Scientist: The target is a Bacillales toxin of the MqsR family, from a type II toxin-antitoxin system.

Target sequence: MPRIAEPREIIDFLTAVKHVAARPGGFDLIPRKETLNVLAEHGWGRSFPRTVVRSLTIRNYSHTDADRDRPGEIWVFGTRIQSVSFYIKLKLDRVDGRHMVRCLSFHPEREGMEPLRFPYQVP

Starting nanobody, numbered sequentially along the chain: QVQLVESGGGSVQAGGSLRLSCAASGSTSSILSMGWYRQAPGKQRELVAAIARNGGTYYADFVKGRFTISRDNAKNTVYLQMNSLKPEDTAVYYCKAFALASPGSDDFVDYWGQGTQVTVSS

This is the structural model for those sequences.
């Protein structure tokens, strides 16, 4: 069951993510079919999702899930890109004593997915 | 290690203004963001406003334009200008820094000030 994080947690998460993603090797785009297809369709390079992640704020936050298979949590954000609502899944992972940002999903929102919620979006 | 010292709290009538200051010292280059939190008796500590190193800001919904967070990077000091104060703003206000444990560290830590009392009477 997804949870809604408190603003403090989201701001700290995004601050950490942006710091880590700025490091060489700190951002790992997971090559899922949907993610790679959308990049190809728009002619976006593999660095484009990192650029989008750097612009996220608490207003883009949707919800947080437990990672069933591994320690840590999966953080879900949404943003509109060219009038399309994108579904973005991030995890702040730790590998060999260093943090790494995993971008697990970067693709348009689809039916059957956990809906984007935006609890902190200002009207 | 980072030390935070708040100042500027006090008593004021509803509708009044106060300006809180939080001076950071020590390993200040490790600070990634700073923020103000508040805790009223019997309530949980809640985020009021935050400012990132790049100047990006966040305000809780209850602020509704009444508070402004700002930072003087040269002094490693964050301010909270509080206008149009209401009795429900009465609380202890805490400064928090979200930081690396040390320069070059891969660990994130929180540093908290001791808090400053704000009392708003009707």
């Amino acid at each position: 069951m997804p949870r809604i994080a408190e603003p403090r947690e989201i701001i700290d998460f995004l601050t950490a993510v942006k710091h880590v993603a700025a490091r060489p090797g700190g951002f790992d785009l997971i090559p899922r079919k949907e993610t790679l297809n959308v990049l190809a369709e728009h002619g976006w390079g593999r660095s484009f999702p990192r650029t989008v992640v750097r612009s996220l704020t608490i207003r883009n936050y949707s919800h947080t899930d437990a990672d069933r298979d591994r320690p840590g949590e999966i953080w879900v954000f949404g943003t509109r890109i060219q009038s399309v609502s994108f579904y973005i899944k991030l995890k702040l992972d730790r590998v060999d004593g260093r943090h790494m940002v995993r971008c697990l999903s970067f693709h348009p929102e689809r039916e059957g997915m956990e809906p984007l919620r935006f609890p902190y979006q200002v009207p | 290690q980072v030390q935070l010292v708040e100042s500027g709290g006090g008593s004021v009538q509803a509708g009044g203004s106060l300006r809180l200051s939080c001076a950071a010292s020590g390993s200040t280059s490790s600070i990634l963001s700073m923020g103000w939190y508040r805790q009223a008796p019997g309530k949980q500590r809640e985020l009021v406003a935050a400012i990132a190193r790049n100047g990006g800001t966040y305000y809780a919904d209850f602020v509704k334009g009444r508070f402004t967070i700002s930072r003087d990077n040269a002094k490693n000091t964050v301010y909270l200008q509080m206008n149009s104060l209401k009795p429900e703003d009465t609380a202890v206000y805490y400064c928090k820094a979200f930081a690396l444990a040390s320069p070059g560290s891969d660990d994130f830590v929180d540093y908290w000030g001791q808090g400053t009392q704000v009392t708003v009477s009707s």

Colleague: Every structure and every effect on binding here comes from a computer prediction, not a measurement.

Scientist: The binder's Leu100, in CDR3, rests against the target's His19. Is p.Leu100Phe predicted to be good or bad for binding?

Colleague: Bad, by a wide margin. The mutant has no reliable docked position, so its contacts are unknown. Phenylalanine is also hydrophobic, but its rigid ring may fit poorly where leucine meets the histidine. The starting design remains the baseline.

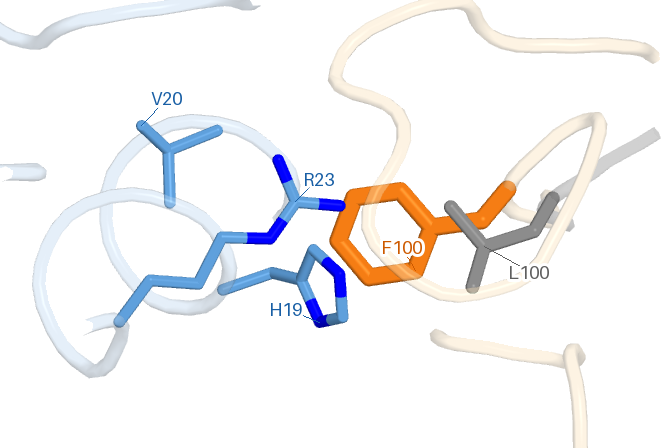
The p.Leu100Phe mutant is overlaid on the baseline pose by target His19, Val20 and Arg23, with the old side chain gray, the new one orange and target residues blue. Dashes in these pictures mark polar contacts in a single prediction; the text goes by what most predictions agree on, which may be fewer bonds.

Scientist: Also in CDR3, Asp106 forms a salt bridge with target Arg23, packs against target Arg98 and His99, and hydrogen-bonds to His99 through both side chain and backbone. Judge p.Asp106Ser: does predicted binding drop?

Colleague: Yes, it drops, and the complex can't be modelled with confidence. Serine is shorter and neutral, so it probably cannot replace an acid in this arginine-rich patch. Aspartate stays.

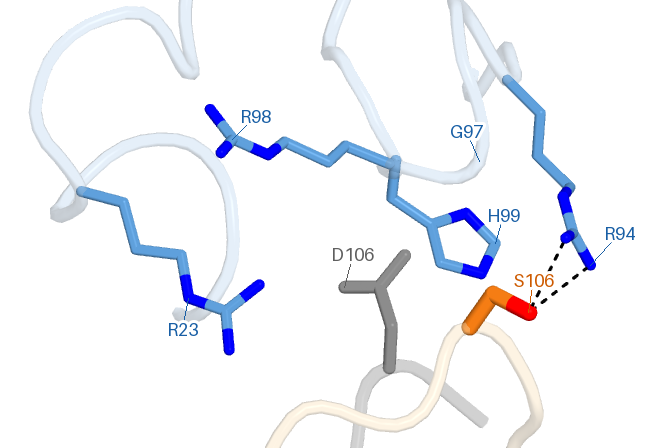
The p.Asp106Ser swap is shown with target Arg23, Arg94, Gly97, Arg98 and His99.

Scientist: Back to the binder's Leu100, which lies against target His19. True or false: compared with the baseline, p.Leu100Ser changes predicted binding very little.

Colleague: False; it deteriorates sharply, with no dependable pose. A small polar side chain presumably leaves the histidine uncovered. Since a larger residue also fares badly, leucine's particular shape may matter.

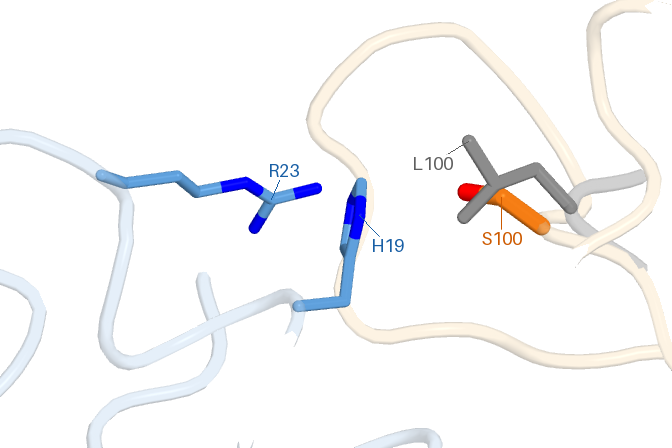
The p.Leu100Ser mutant is laid onto the baseline pose beside target His19 and Arg23.

Scientist: Ser105 in CDR3 only grazes the target's Arg23. Good or bad for modelled binding: p.Ser105Asp?

Colleague: Neither good nor bad. The aspartate just brushes target Arg94, while elsewhere the binder's Ala50 loses contact with target Ile11, and its Phe108 with target His19. An acid near arginines sounds attractive, but such a glancing contact may offer little. The baseline is unchanged.

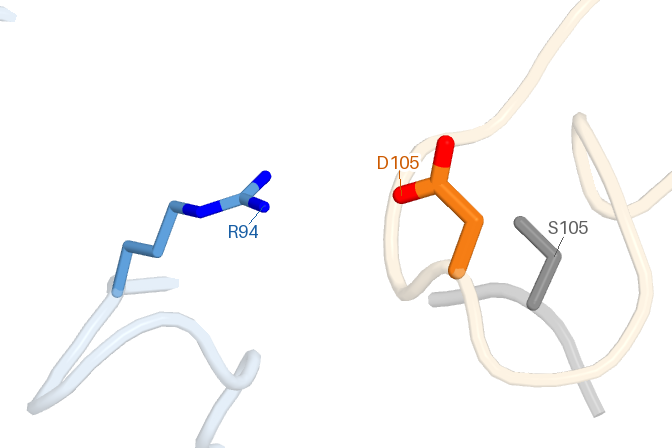
The p.Ser105Asp swap appears with target Arg94.

Scientist: In CDR1, Leu32 sits against Thr15 and His19 on a target helix. Take p.Leu32Ile: is binding expected to fall?

Colleague: Yes, steeply, and the binder's placement becomes uncertain. Isoleucine has the same atoms as leucine but branches closer to the backbone, which could spoil the fit or the loop's shape. A chemically conservative swap can still be a big geometric change. Leucine stays.

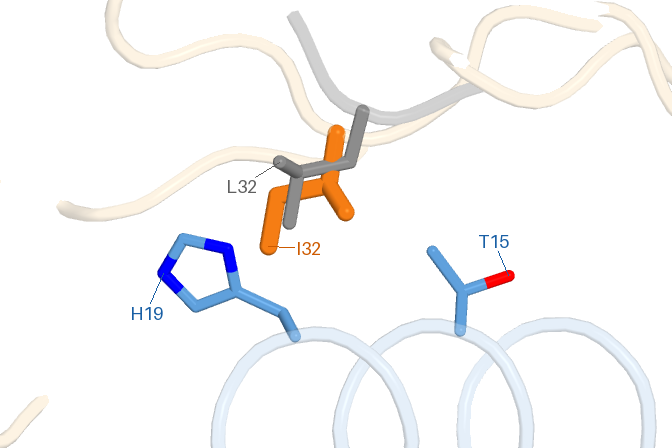
The p.Leu32Ile swap is drawn with target Thr15 and His19.

Scientist: Phe98 in CDR3 covers the target's Asp12, Thr15 and Ala16. True or false: p.Phe98Pro makes little difference to predicted binding.

Colleague: False; it gets far worse, and no trustworthy pose emerges. Proline removes the broad aromatic surface, restricts the backbone and lacks an amide hydrogen. Lost packing and a distorted loop are both plausible causes, so phenylalanine is retained.

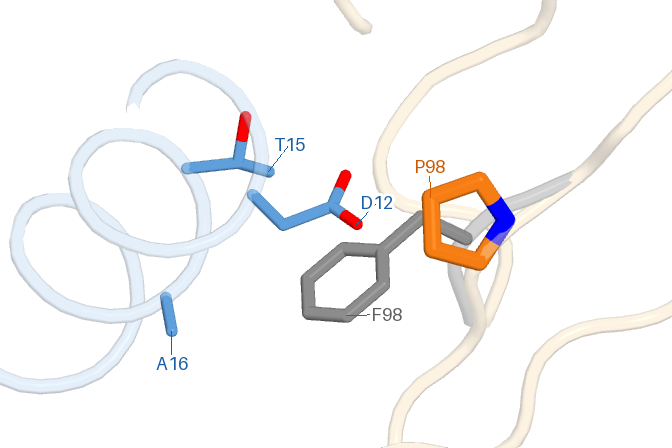
The p.Phe98Pro mutant is superimposed on the baseline pose near target Asp12, Thr15 and Ala16.

Scientist: Asn54 in CDR2 has no consistent contact with the target. Do the predictions make p.Asn54Asp good or bad for binding?

Colleague: Good, and this mutant becomes the baseline. The aspartate makes no consistent contact either, so the contacts don't explain the gain. The added negative charge might act at a distance or influence the loop, but that is conjecture.

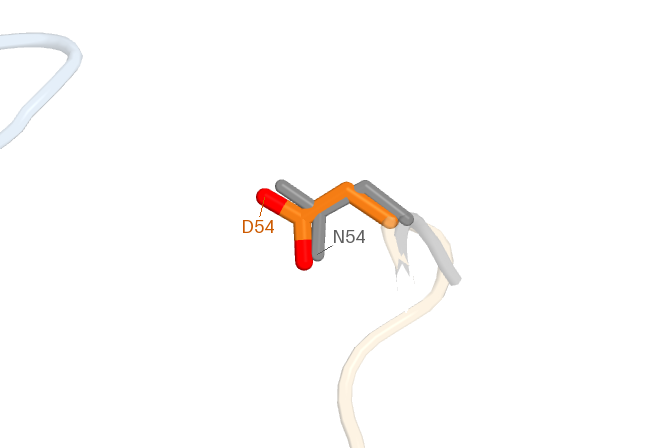
The p.Asn54Asp swap is shown with no target residue near enough to draw.

Scientist: Again the binder's Phe98, lying over target Asp12, Thr15 and Ala16. Judge p.Phe98Tyr against the new baseline: does computed binding drop?

Colleague: Yes, it does. Tyrosine still meets the target's Asp12 and Thr15 but no longer Ala16. Its hydroxyl may be awkward to accommodate, nudging the ring away from that small nonpolar residue. The baseline keeps phenylalanine.

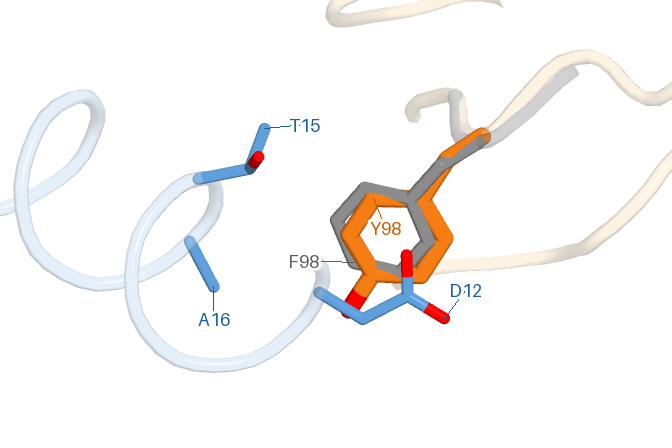
The p.Phe98Tyr swap appears with target Asp12, Thr15 and Ala16.

Scientist: Gly56 in CDR2 makes no lasting contact with the target. True or false: p.Gly56Ser leaves predicted binding about where it is.

Colleague: False; it improves, and Ser56 joins Asp54 in the baseline. The serine also lacks a lasting target contact, so there is no direct explanation at the interface. Replacing flexible glycine could help the loop hold its shape.

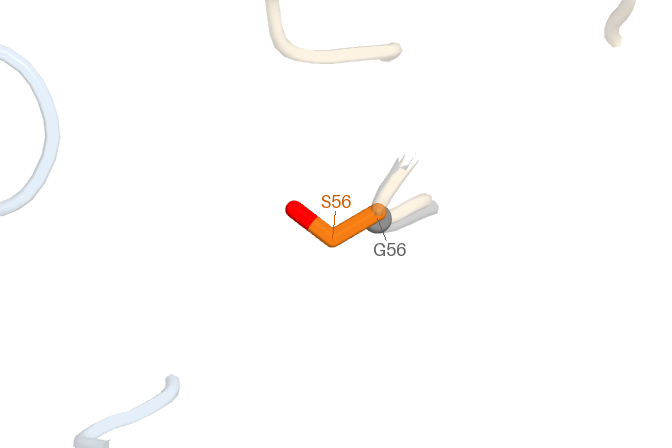
The p.Gly56Ser swap is pictured without target residues, as none lies close enough.

Scientist: Phe108 in CDR3 nestles against the target's Ala16, His19 and His99. Good or bad for expected binding: p.Phe108Pro?

Colleague: Very bad, with no credible docked arrangement. The phenyl ring links a helix and a strand of the target. Proline probably cannot span that gap and may also bend CDR3 out of shape. The swap is not kept.

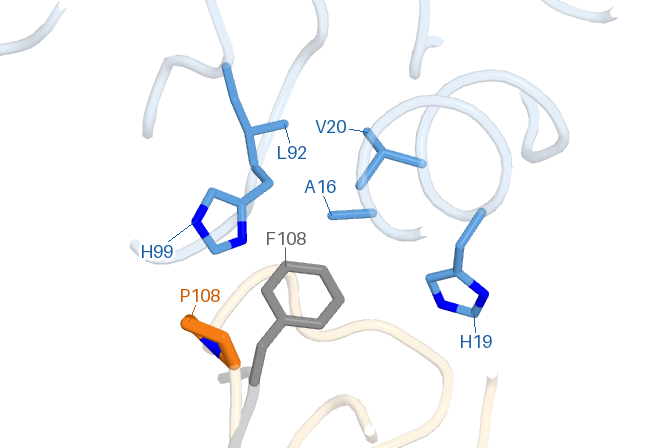
The p.Phe108Pro mutant is overlaid on the baseline pose with target Ala16, His19, Val20, Leu92 and His99.

Scientist: The baseline still has Leu100 against target His19. With p.Leu100Tyr, does predicted binding decline?

Colleague: Yes, heavily, and the pose is unreliable. Tyrosine could in principle stack on a histidine or hydrogen-bond to it, but it fares much as phenylalanine does. That suggests an aromatic ring is a poor match here, so leucine remains.

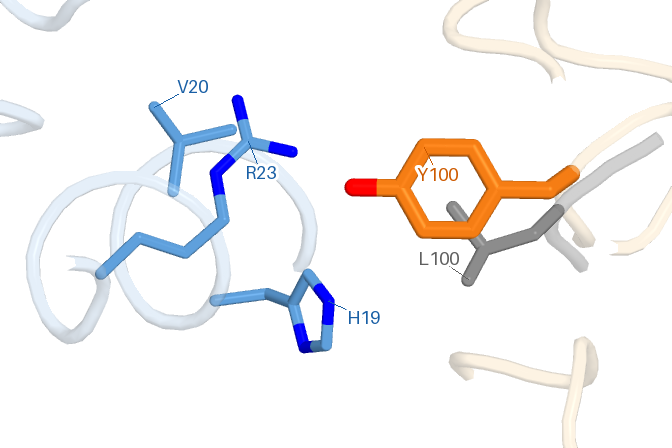
The p.Leu100Tyr swap is shown with target His19, Val20 and Arg23.

Scientist: Consider p.Leu100Arg, at the same contact with target His19. True or false: modelled binding barely moves from the baseline.

Colleague: False; it deteriorates greatly, again without a settled pose. Arginine is flexible, but it replaces a compact hydrophobic group with a long charged one near the target's Arg23. Repulsion could add to the loss of leucine's fit. The baseline stands.

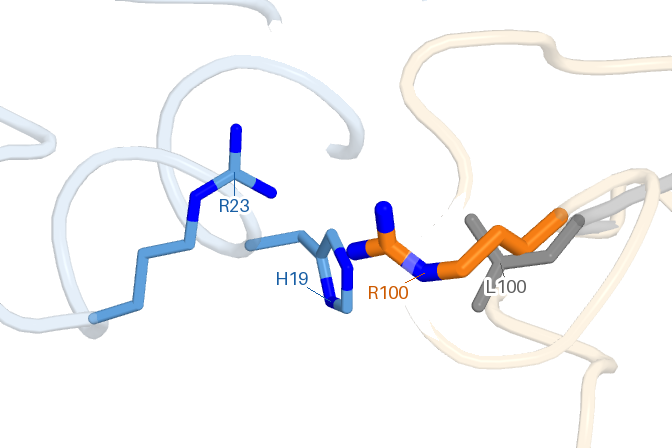
The p.Leu100Arg mutant is laid onto the baseline pose beside target His19 and Arg23.

Scientist: Ser33 in CDR1 lightly touches the target's Asp12 and Thr15. Is p.Ser33Asn good or bad for predicted binding?

Colleague: Good. Asparagine hydrogen-bonds to both of those target residues. Its amide reaches farther than serine's hydroxyl and can both donate and accept hydrogen bonds, which likely turns a near miss into a useful polar contact. Asn33 is carried into the baseline.

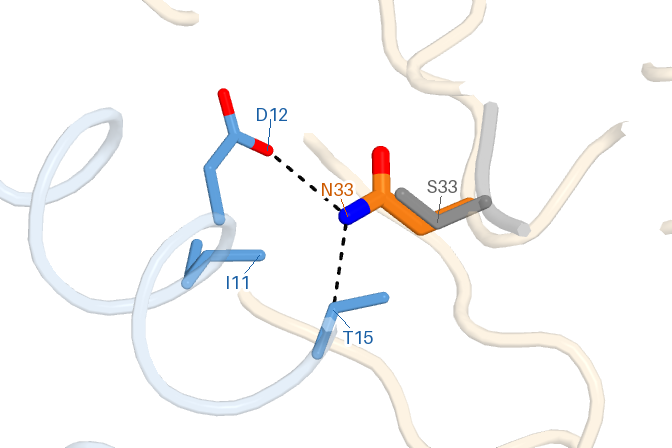
The p.Ser33Asn swap is drawn with target Ile11, Asp12 and Thr15.

Scientist: Lys96, at the base of CDR3, makes a salt bridge with target Asp12. Judge p.Lys96Trp: is binding expected to drop?

Colleague: Yes, it drops. Tryptophan leans on the target's Arg8, but the salt bridge is gone, and the new packing apparently doesn't make up for it. The binder's Asp110 also lies near target Asp12, so lysine may help offset those neighbouring negative charges. Lysine stays.

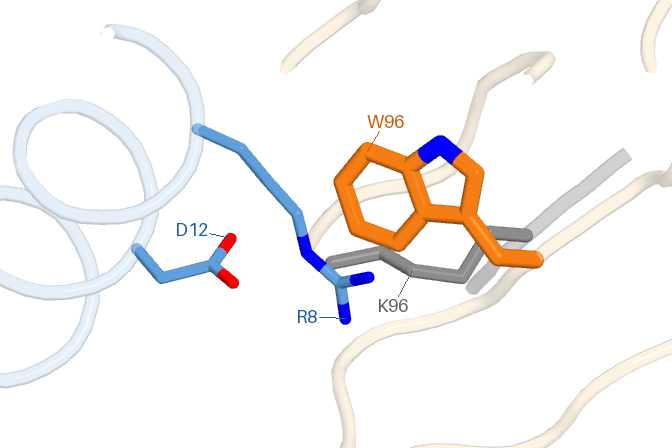
The p.Lys96Trp swap appears with target Arg8 and Asp12.

Scientist: Now p.Leu100Asn, where the binder's leucine presses on target His19. True or false: predicted binding changes very little.

Colleague: False; it is far worse, even though asparagine hydrogen-bonds to that histidine. The size is similar, but a polar bond seems a poor substitute for leucine's nonpolar packing. A new hydrogen bond need not mean a better interface, and this swap is left out.

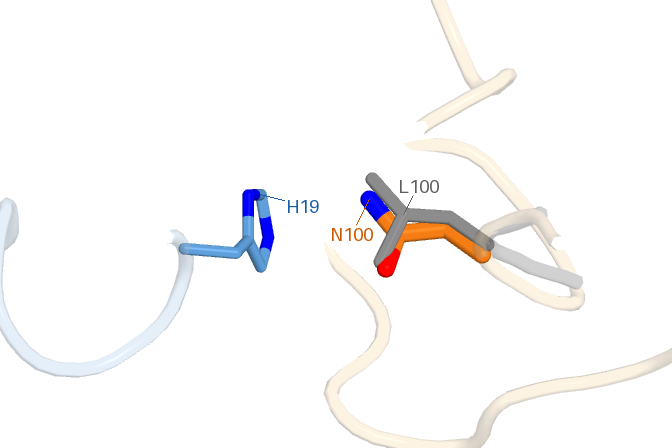
The p.Leu100Asn swap is shown with target His19.

Scientist: Which design comes out best overall?

Colleague: The one carrying p.Ser33Asn, p.Asn54Asp and p.Gly56Ser. Its interface is modelled with confidence, and it is predicted to bind far better than the starting design.

Final sequence: QVQLVESGGGSVQAGGSLRLSCAASGSTSSILNMGWYRQAPGKQRELVAAIARDGSTYYADFVKGRFTISRDNAKNTVYLQMNSLKPEDTAVYYCKAFALASPGSDDFVDYWGQGTQVTVSS

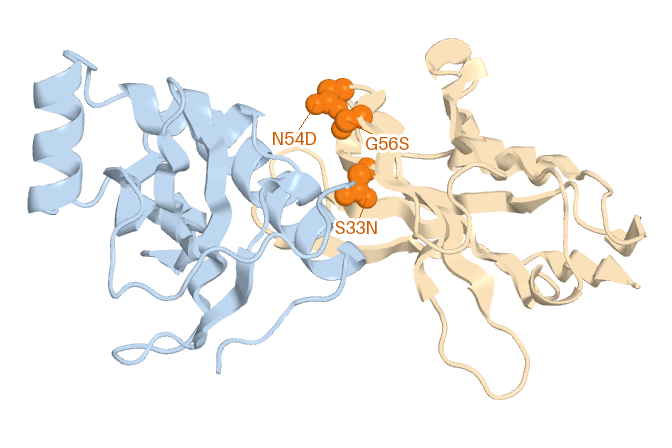
The whole final complex has the target in pale blue and the binder in pale orange, with side chains that differ from the start as orange spheres.

Scientist: So what does this target want from a binder?

Colleague: The predictions favor closely fitted nonpolar side chains along the target helix from Asp12 to His19: leucines at binder positions 32 and 100, and phenylalanines at 98 and 108. Around them, they favor matched polar partners: the binder's Lys96 for target Asp12, its Asn33 for target Asp12 and Thr15, and its Asp106 for target Arg23 and His99. In CDR2 they prefer Asp54 and Ser56, though neither has a steady target contact.

The modelled interface also uses the binder's Tyr37 against target Arg8, its Leu47, Ala50 and Tyr58 on the target's Pro7, Ile11 and Ile58 patch, and a salt bridge from its Asp107 to target Arg94. None of these is swapped, so their importance is untested.

The predictions argue against aromatic, polar or positively charged replacements for the binder's Leu100, proline in place of either CDR3 phenylalanine, and giving up the charges at 96 or 106. Even isoleucine at 32 or tyrosine at 98 is disfavored. The nonpolar contacts appear best left as they are, while a weak polar contact can gain from a side chain that reaches its partners.